Edits to a nanobody modelled against an Anaerolineae glyoxalase

The target was a glyoxalase from an Anaerolineae bacterium, or possibly one domain of it. The site comprised two helical stretches and their neighbouring loops. All structures and outcomes were computed, and none was measured by experiment.

Target sequence: MFISGVHHIQLTAPPGCEPDARAFYIGLLGLDEIPKPRSLQDRGGVWFRTGNCDLHISPRENDTPPGTNWHVALRVKNAEALRRKLQEAGARIDPAPEIPGWKRFFGYDPFGNKLEFLEIA

Starting nanobody (VHH), 116 residues: QVQLVESGGGLVQPRGSLRLSCAASGFDFSEAAMSWYRQAPGKEREMVSTIFSSGRFINYSDSVKGRFTISRDNAKNTVYLHMNSLKPEDTAVYYCNALYGYLSPWGQGTQVTVSS

Here is the predicted structure of the unmutated complex.
Amino acid sequence: MFISGVHHIQLTAPPGCEPDARAFYIGLLGLDEIPKPRSLQDRGGVWFRTGNCDLHISPRENDTPPGTNWHVALRVKNAEALRRKLQEAGARIDPAPEIPGWKRFFGYDPFGNKLEFLEIA
Amino acid sequence: QVQLVESGGGLVQPRGSLRLSCAASGFDFSEAAMSWYRQAPGKEREMVSTIFSSGRFINYSDSVKGRFTISRDNAKNTVYLHMNSLKPEDTAVYYCNALYGYLSPWGQGTQVTVSS
Repeated sequence: MFISGVHHIQLTAPPGCEPDARAFYIGLLGLDEIPKPRSLQDRGGVWFRTGNCDLHISPRENDTPPGTNWHVALRVKNAEALRRKLQEAGARIDPAPEIPGWKRFFGYDPFGNKLEFLEIA
Repeated sequence: QVQLVESGGGLVQPRGSLRLSCAASGFDFSEAAMSWYRQAPGKEREMVSTIFSSGRFINYSDSVKGRFTISRDNAKNTVYLHMNSLKPEDTAVYYCNALYGYLSPWGQGTQVTVSS
């Protein structure tokens, strides 16, 4: 088998995004920042650890409209507590269609990237 | 030494206006997301508004949308809350909060009282 897993996900954001990415992904979601390789330090962006897969926020001149159905799904330990935390911080939250045995919702980062948050019991 | 200091609170009549200020020091204000929260007696603290570092991303709670405006002046390290059309329900202690990497400092709060 040639494919052994997903290594990381990259999302894009406007140039200068790094402080806003840290405010959201560290401050609200509680992720840890991980260092970029030295060879990529000049490229901008910020990398986060999400457990078994890393998440990269990469600056791009943004000509792609936000609000597509593209999204990353993040496994969470307590979906309702996170939903309340994000809602209380003013993040956009959308309900998700019900899947039996799953607690889930959609949220958005400051750049308009759609995220699914899900807890499977 | 990280510090947030709110000012501009006071007593105001219904339908009146106030401007709150929060002066920040001890961190790079231009890289922080800044928020106003409020807490009325006997209630949980609630978000009022958030402005991200670029100024392009702004959130308001539904209860204040259209009446309050958040802004920031990075040259003065200050975030503002312009409150118009004030109601008795807006009576609360208003707190400034920053999100700056792992730091999430709070101010001590400023009282806003809207008389009936």

Residues were numbered sequentially along each chain, not by an antibody scheme. Each variant was made from the running best, initially the starting nanobody, and compared with it.

1. A33V/T50S changed binder Ala33 (CDR1) and Thr50 (CDR2), which grazed target Ala23 and Ala89, respectively. The pair was predicted to impair binding and was dropped. The variant had no reliable pose, so neither the added bulk at 33 nor the lost methyl group at 50 could be singled out.

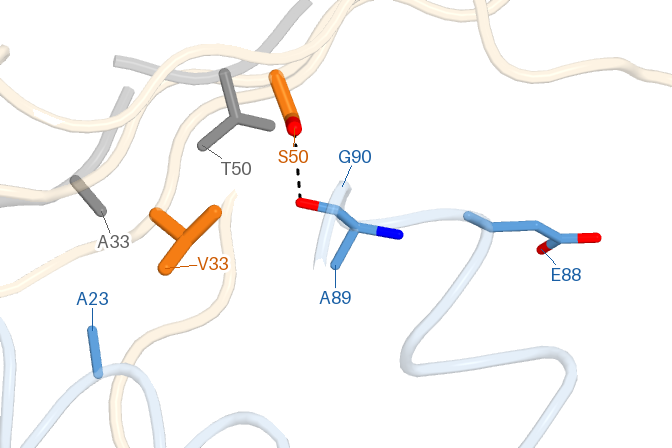
A33V/T50S with target Ala23, Glu88, Ala89 and Gly90; in close-ups, old side chains are gray, new ones orange and target residues blue. Throughout, dashed lines are the polar contacts of just the one model drawn; a bond that most other predictions lack is treated as absent in the text.

2. Y102D replaced binder Tyr102 (CDR3), which rested against target Ile26. The variant underperformed in silico and was not kept. Its placement was uncertain, but a small carboxylate would plausibly cover isoleucine poorly and be unwelcome near the target's acidic Asp32 and Glu33.

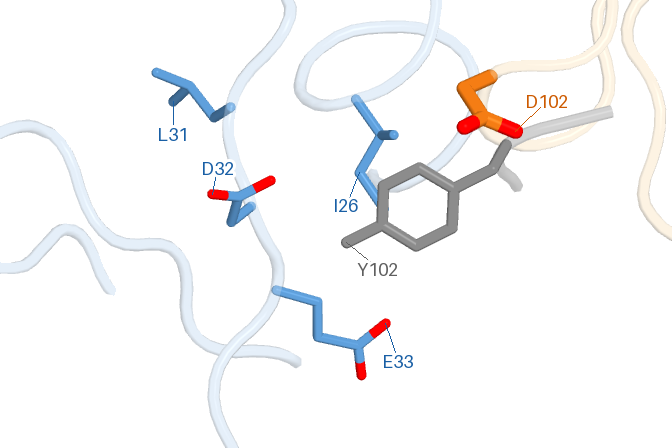
Y102D with target Ile26, Leu31, Asp32 and Glu33.

3. F52K/R56V altered CDR2, where binder Phe52 lay against target Asp20, Ala23 and Pro110, and binder Arg56 against target Pro14. The result was a predicted loss, leaving the running best unchanged. No dependable pose emerged. Removing the ring from a largely nonpolar patch may have been costly, but the edits were not tested apart.

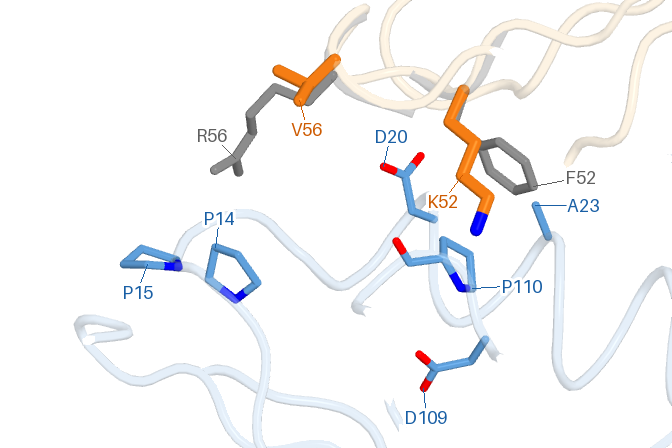
F52K/R56V laid onto the earlier design's pose, with target Pro14, Pro15, Asp20, Ala23, Asp109 and Pro110.

4. G101R added a side chain at binder Gly101 (CDR3), which had only brushed target Ile26 and Gly27. It was predicted to improve binding and became the running best. The arginine formed a salt bridge with target Glu33, which apparently outweighed its closeness to the like charge of target Arg22.

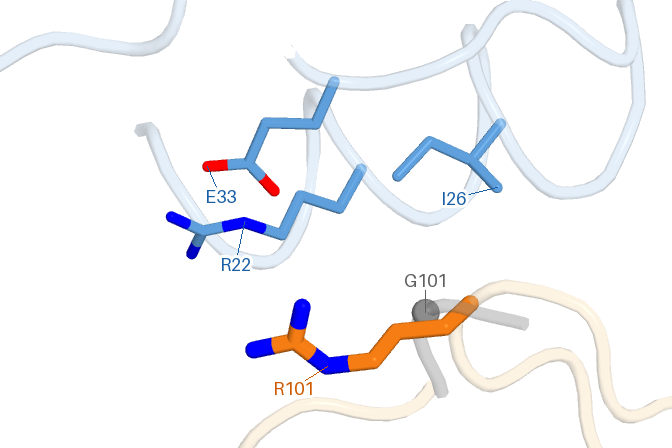
G101R with target Arg22, Ile26 and Glu33.

5. F52Y added a hydroxyl to binder Phe52, the ring against target Asp20, Ala23 and Pro110. A large predicted gain followed, and the edit was carried forward. Tyrosine touched the same residues, while binder Ser54 lost its hydrogen bond to target Asp20. These contacts did not explain the gain.

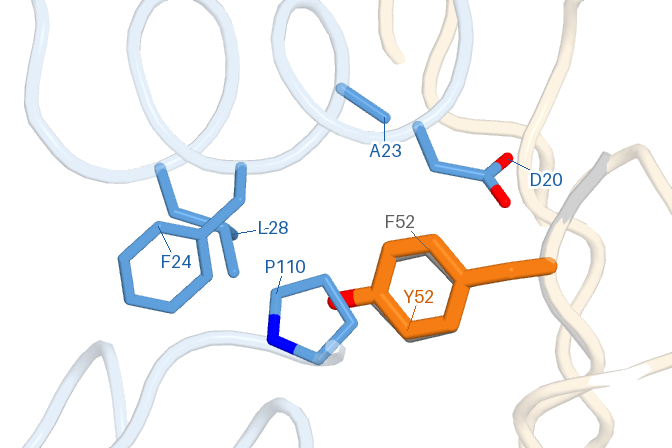
F52Y with target Asp20, Ala23, Phe24, Leu28 and Pro110.

6. L99R replaced binder Leu99 (CDR3), which sat on target Ala23, Gly27 and Leu28. By the model, this variant was far less likely to bind, and it was discarded. Arginine still met target Gly27 and Leu28 but left Ala23. Its charge was probably ill suited to this nonpolar helix face.

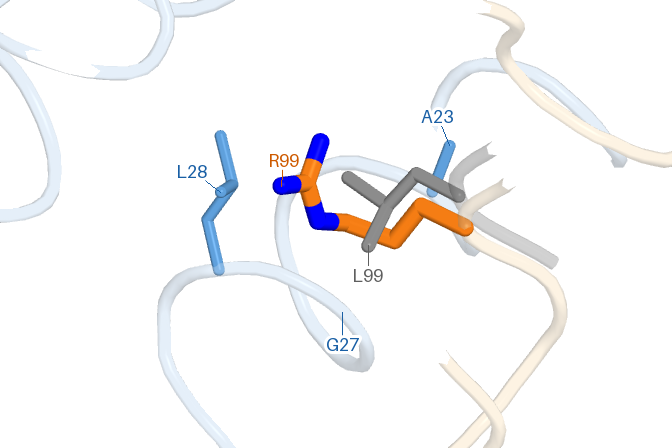
L99R with target Ala23, Gly27 and Leu28.

7. N59T shortened binder Asn59 (CDR2), which was hydrogen-bonded to the backbone of target Gly90. Predicted binding was essentially unchanged, and the running best stood. Threonine only skimmed that glycine, but binder Ser54 regained its bond to target Asp20, perhaps in compensation.

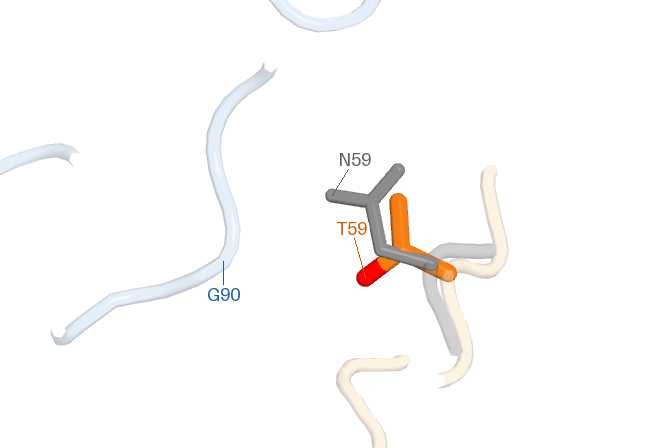
N59T with target Gly90.

8. S53M enlarged binder Ser53 (CDR2), which held target Asp20 through backbone and side-chain hydrogen bonds. The edit was predicted to impair binding severely and was rejected. The model could not place the variant with confidence. Methionine lacks the hydroxyl and was probably too long for so close an approach to the helix.

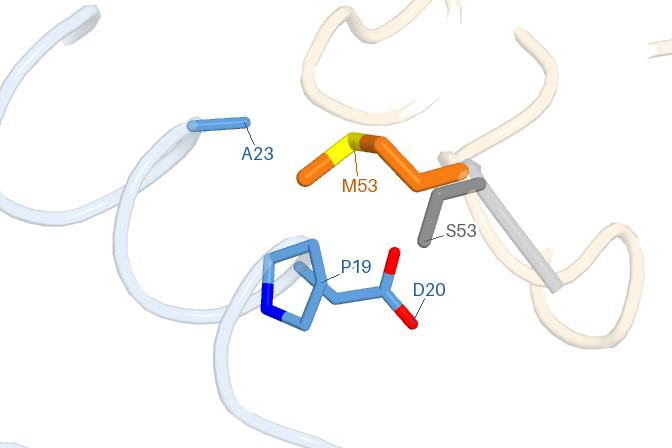
S53M with target Pro19, Asp20 and Ala23.

9. T50D/Y52P changed binder Thr50, in slight contact with target Ala89, and binder Tyr52, which covered target Asp20, Ala23 and Pro110. The variant greatly underperformed in silico and was set aside. It yielded no trustworthy pose. Proline removed the aromatic ring and could have distorted CDR2, while aspartate may have buried a charge; either could have been responsible.

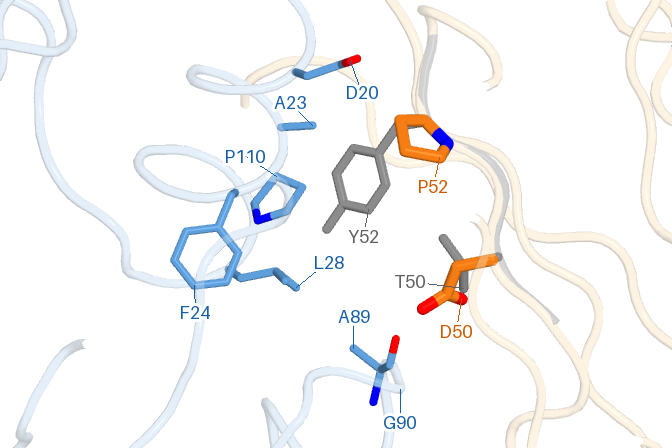
T50D/Y52P laid onto the earlier design's pose, with target Asp20, Ala23, Phe24, Leu28, Ala89, Gly90 and Pro110.

10. S30T/L99W changed binder Ser30 (CDR1), which had no steady target contact, and binder Leu99, on target Ala23, Gly27 and Leu28. The variant outperformed the running best in silico and replaced it. Thr30 just reached target Pro19, whereas Trp99 spanned target Leu28, Lys85, Glu88 and Ala89. Binder Thr50 gained a hydrogen bond to the target Ala89 backbone, and binder Tyr52 exchanged target Ala23 for Phe24 and Leu28. Binder Ser53 lost a hydrogen bond to target Asp20, and binder Arg56 left target Pro14. A broad ring bridging both helices was a plausible explanation, although neither edit was isolated.

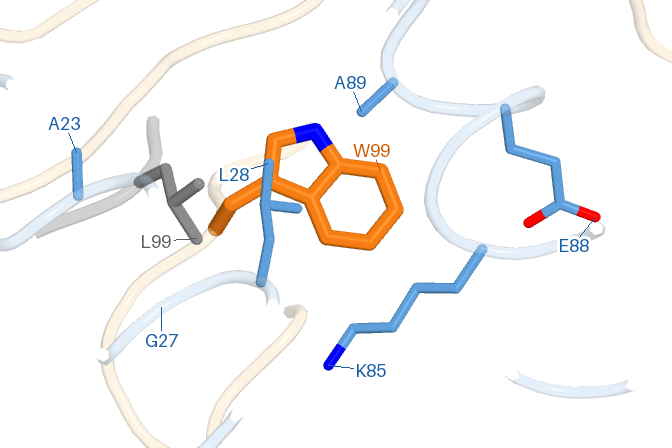
L99W with target Ala23, Gly27, Leu28, Lys85, Glu88 and Ala89.

11. W99Q/Y102D replaced binder Trp99, which lay across target Leu28, Lys85, Glu88 and Ala89, and binder Tyr102, by then grazing target Asp32. The combination gave a predicted loss and was not retained. Gln99 met only target Ala23 and Gly27, and Asp102 brushed target Ile26. Binder Thr50 and Tyr52 lost their recently gained contacts, though Ser53 recovered its bond to target Asp20. Binder Glu44 and Arg101 neared like charges at target Glu88 and Arg22, respectively. Losing the bridge between helices may have mattered, but Y102D had already been unfavorable alone.

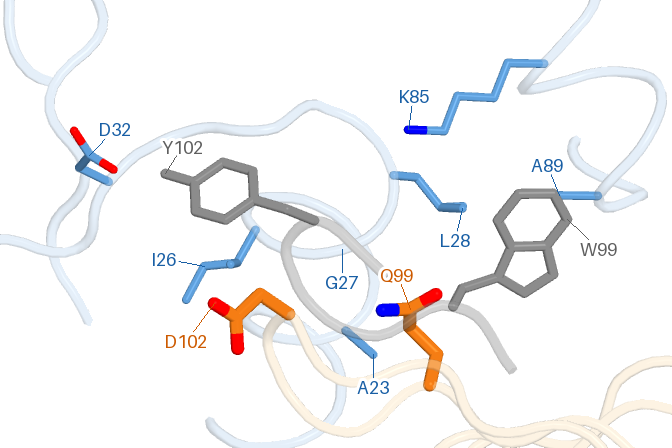
W99Q/Y102D with target Ala23, Ile26, Gly27, Leu28, Asp32, Lys85 and Ala89.

12. F57L replaced binder Phe57 (CDR2), nestled among target Pro14, Cys17, Asp20, Pro110 and Phe111. The predicted loss was large, and phenylalanine stayed. No convincing pose was found. Leucine, though also hydrophobic, probably could not match the reach and flat face of a ring between these proline-bearing loops.

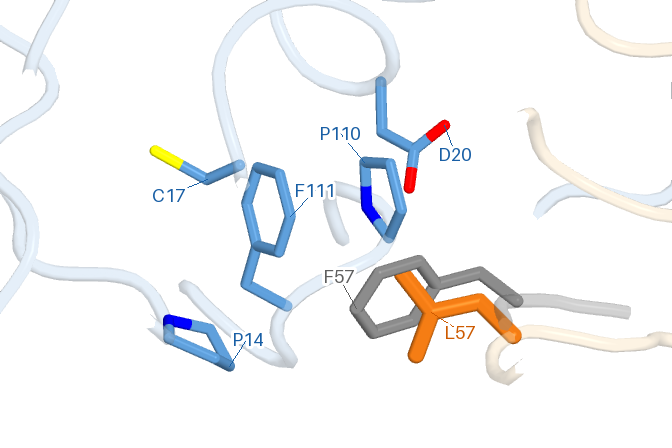
F57L with target Pro14, Cys17, Asp20, Pro110 and Phe111.

13. N59L changed binder Asn59, which lay against target Gly90 and bonded to its backbone. The model judged the variant much less likely to bind, so it was dropped. Leucine kept the packing without the bond. Binder Thr50 lost its bond to target Ala89, and binder Tyr52 and Ser53 lost packing on target Leu28 and Asp20, respectively. Binder Met47 and Tyr52 picked up target Ala89 and Ala23, respectively, and binder Arg101 approached target Arg22. Since threonine had been tolerated without the bond, a bulkier, nonpolar group unsettling its neighbours seemed the likelier cause.

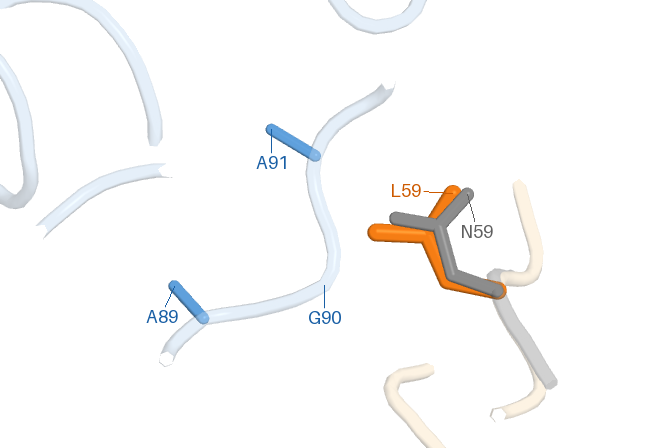
N59L with target Ala89, Gly90 and Ala91.

14. Y52F/Y100R changed binder Tyr52, on target Asp20, Phe24, Leu28 and Pro110, and binder Tyr100 (CDR3), in marginal contact with target Gly27. Together they were predicted to improve binding and became the running best. Phe52 traded target Leu28 for Ala23, and Arg100 only skimmed target Gly27 and Lys85. Binder Arg101 gained a hydrogen bond to the target Gly30 backbone, while binder Tyr37 lost packing on target Glu88. Better seating of CDR3 may have helped, but neither edit could be credited alone, particularly as tyrosine had earlier been favored at 52.

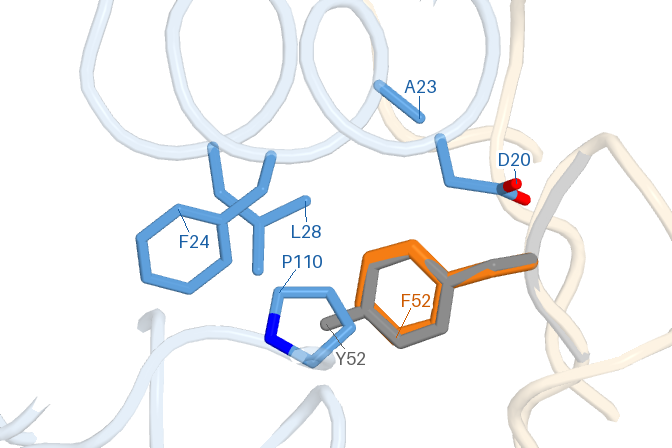
Y52F with target Asp20, Ala23, Phe24, Leu28 and Pro110.

15. R56G removed the side chain of binder Arg56 (CDR2), a residue then hydrogen-bonded to the backbone of target Pro15. Predicted binding was greatly impaired, and arginine was retained. The variant's position on the target was unresolved. Glycine may have both given up contact with the target loop and made CDR2 too flexible.

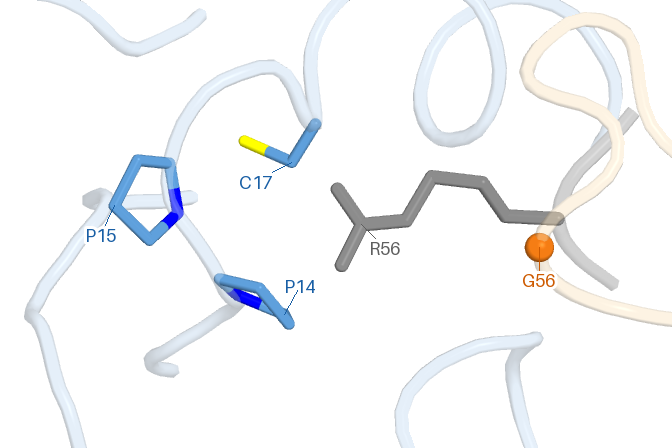
R56G with target Pro14, Pro15 and Cys17.

16. E31D shortened binder Glu31 (CDR1), which formed a salt bridge with target Arg22. The variant performed about equally in silico and was not adopted. Aspartate touched that arginine without the bridge, binder Phe52 gained target Leu28, and binder Arg56 lost its bond to target Pro15. Neither lost interaction therefore appeared indispensable.

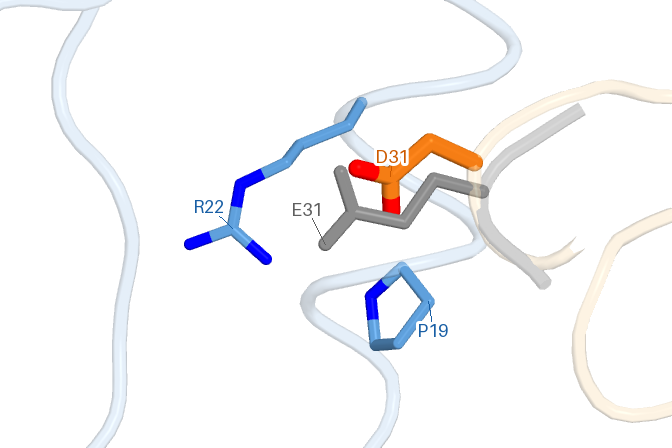
E31D with target Pro19 and Arg22.

The best design overall was variant 14, carrying S30T/L99W/Y100R/G101R, with position 52 returned to phenylalanine. It showed a large predicted gain over the start and a confidently modelled interface.

Final sequence: QVQLVESGGGLVQPRGSLRLSCAASGFDFTEAAMSWYRQAPGKEREMVSTIFSSGRFINYSDSVKGRFTISRDNAKNTVYLHMNSLKPEDTAVYYCNAWRRYLSPWGQGTQVTVSS

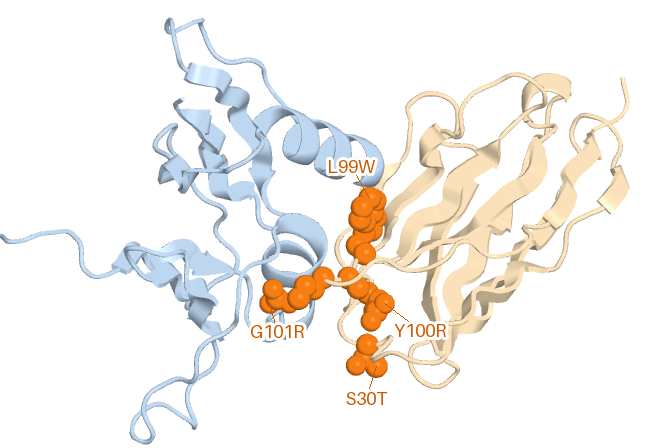
The final complex, with the target pale blue, the binder pale orange and side chains differing from the start as orange spheres.

The predictions favored an aromatic core in the binder: Phe57 among target Pro14, Cys17, Pro110 and Phe111; phenylalanine or tyrosine at 52 over target Asp20, Ala23, Phe24 and Pro110; and Trp99 linking target Leu28 to the Lys85–Ala89 helix, though tryptophan was introduced only alongside another edit.

Around this core they favored polar binder residues. Small Ser53 and Ser54 bonded to target Asp20, while Tyr37, Thr50, Arg56 and Asn59 bonded to the backbones of target Glu88, Ala89, Pro15 and Gly90, respectively. Binder Arg101 suited the target's acidic loop, finally pairing with Asp32 and bonding to the backbones of Gly30 and Leu31. The binder tolerated threonine at 59 and either acidic residue at 31. The predictions argued against methionine at 53, glycine at 56, leucine at 57 or 59, arginine at 99 and aspartate at 102, and less directly against losing the ring at 52.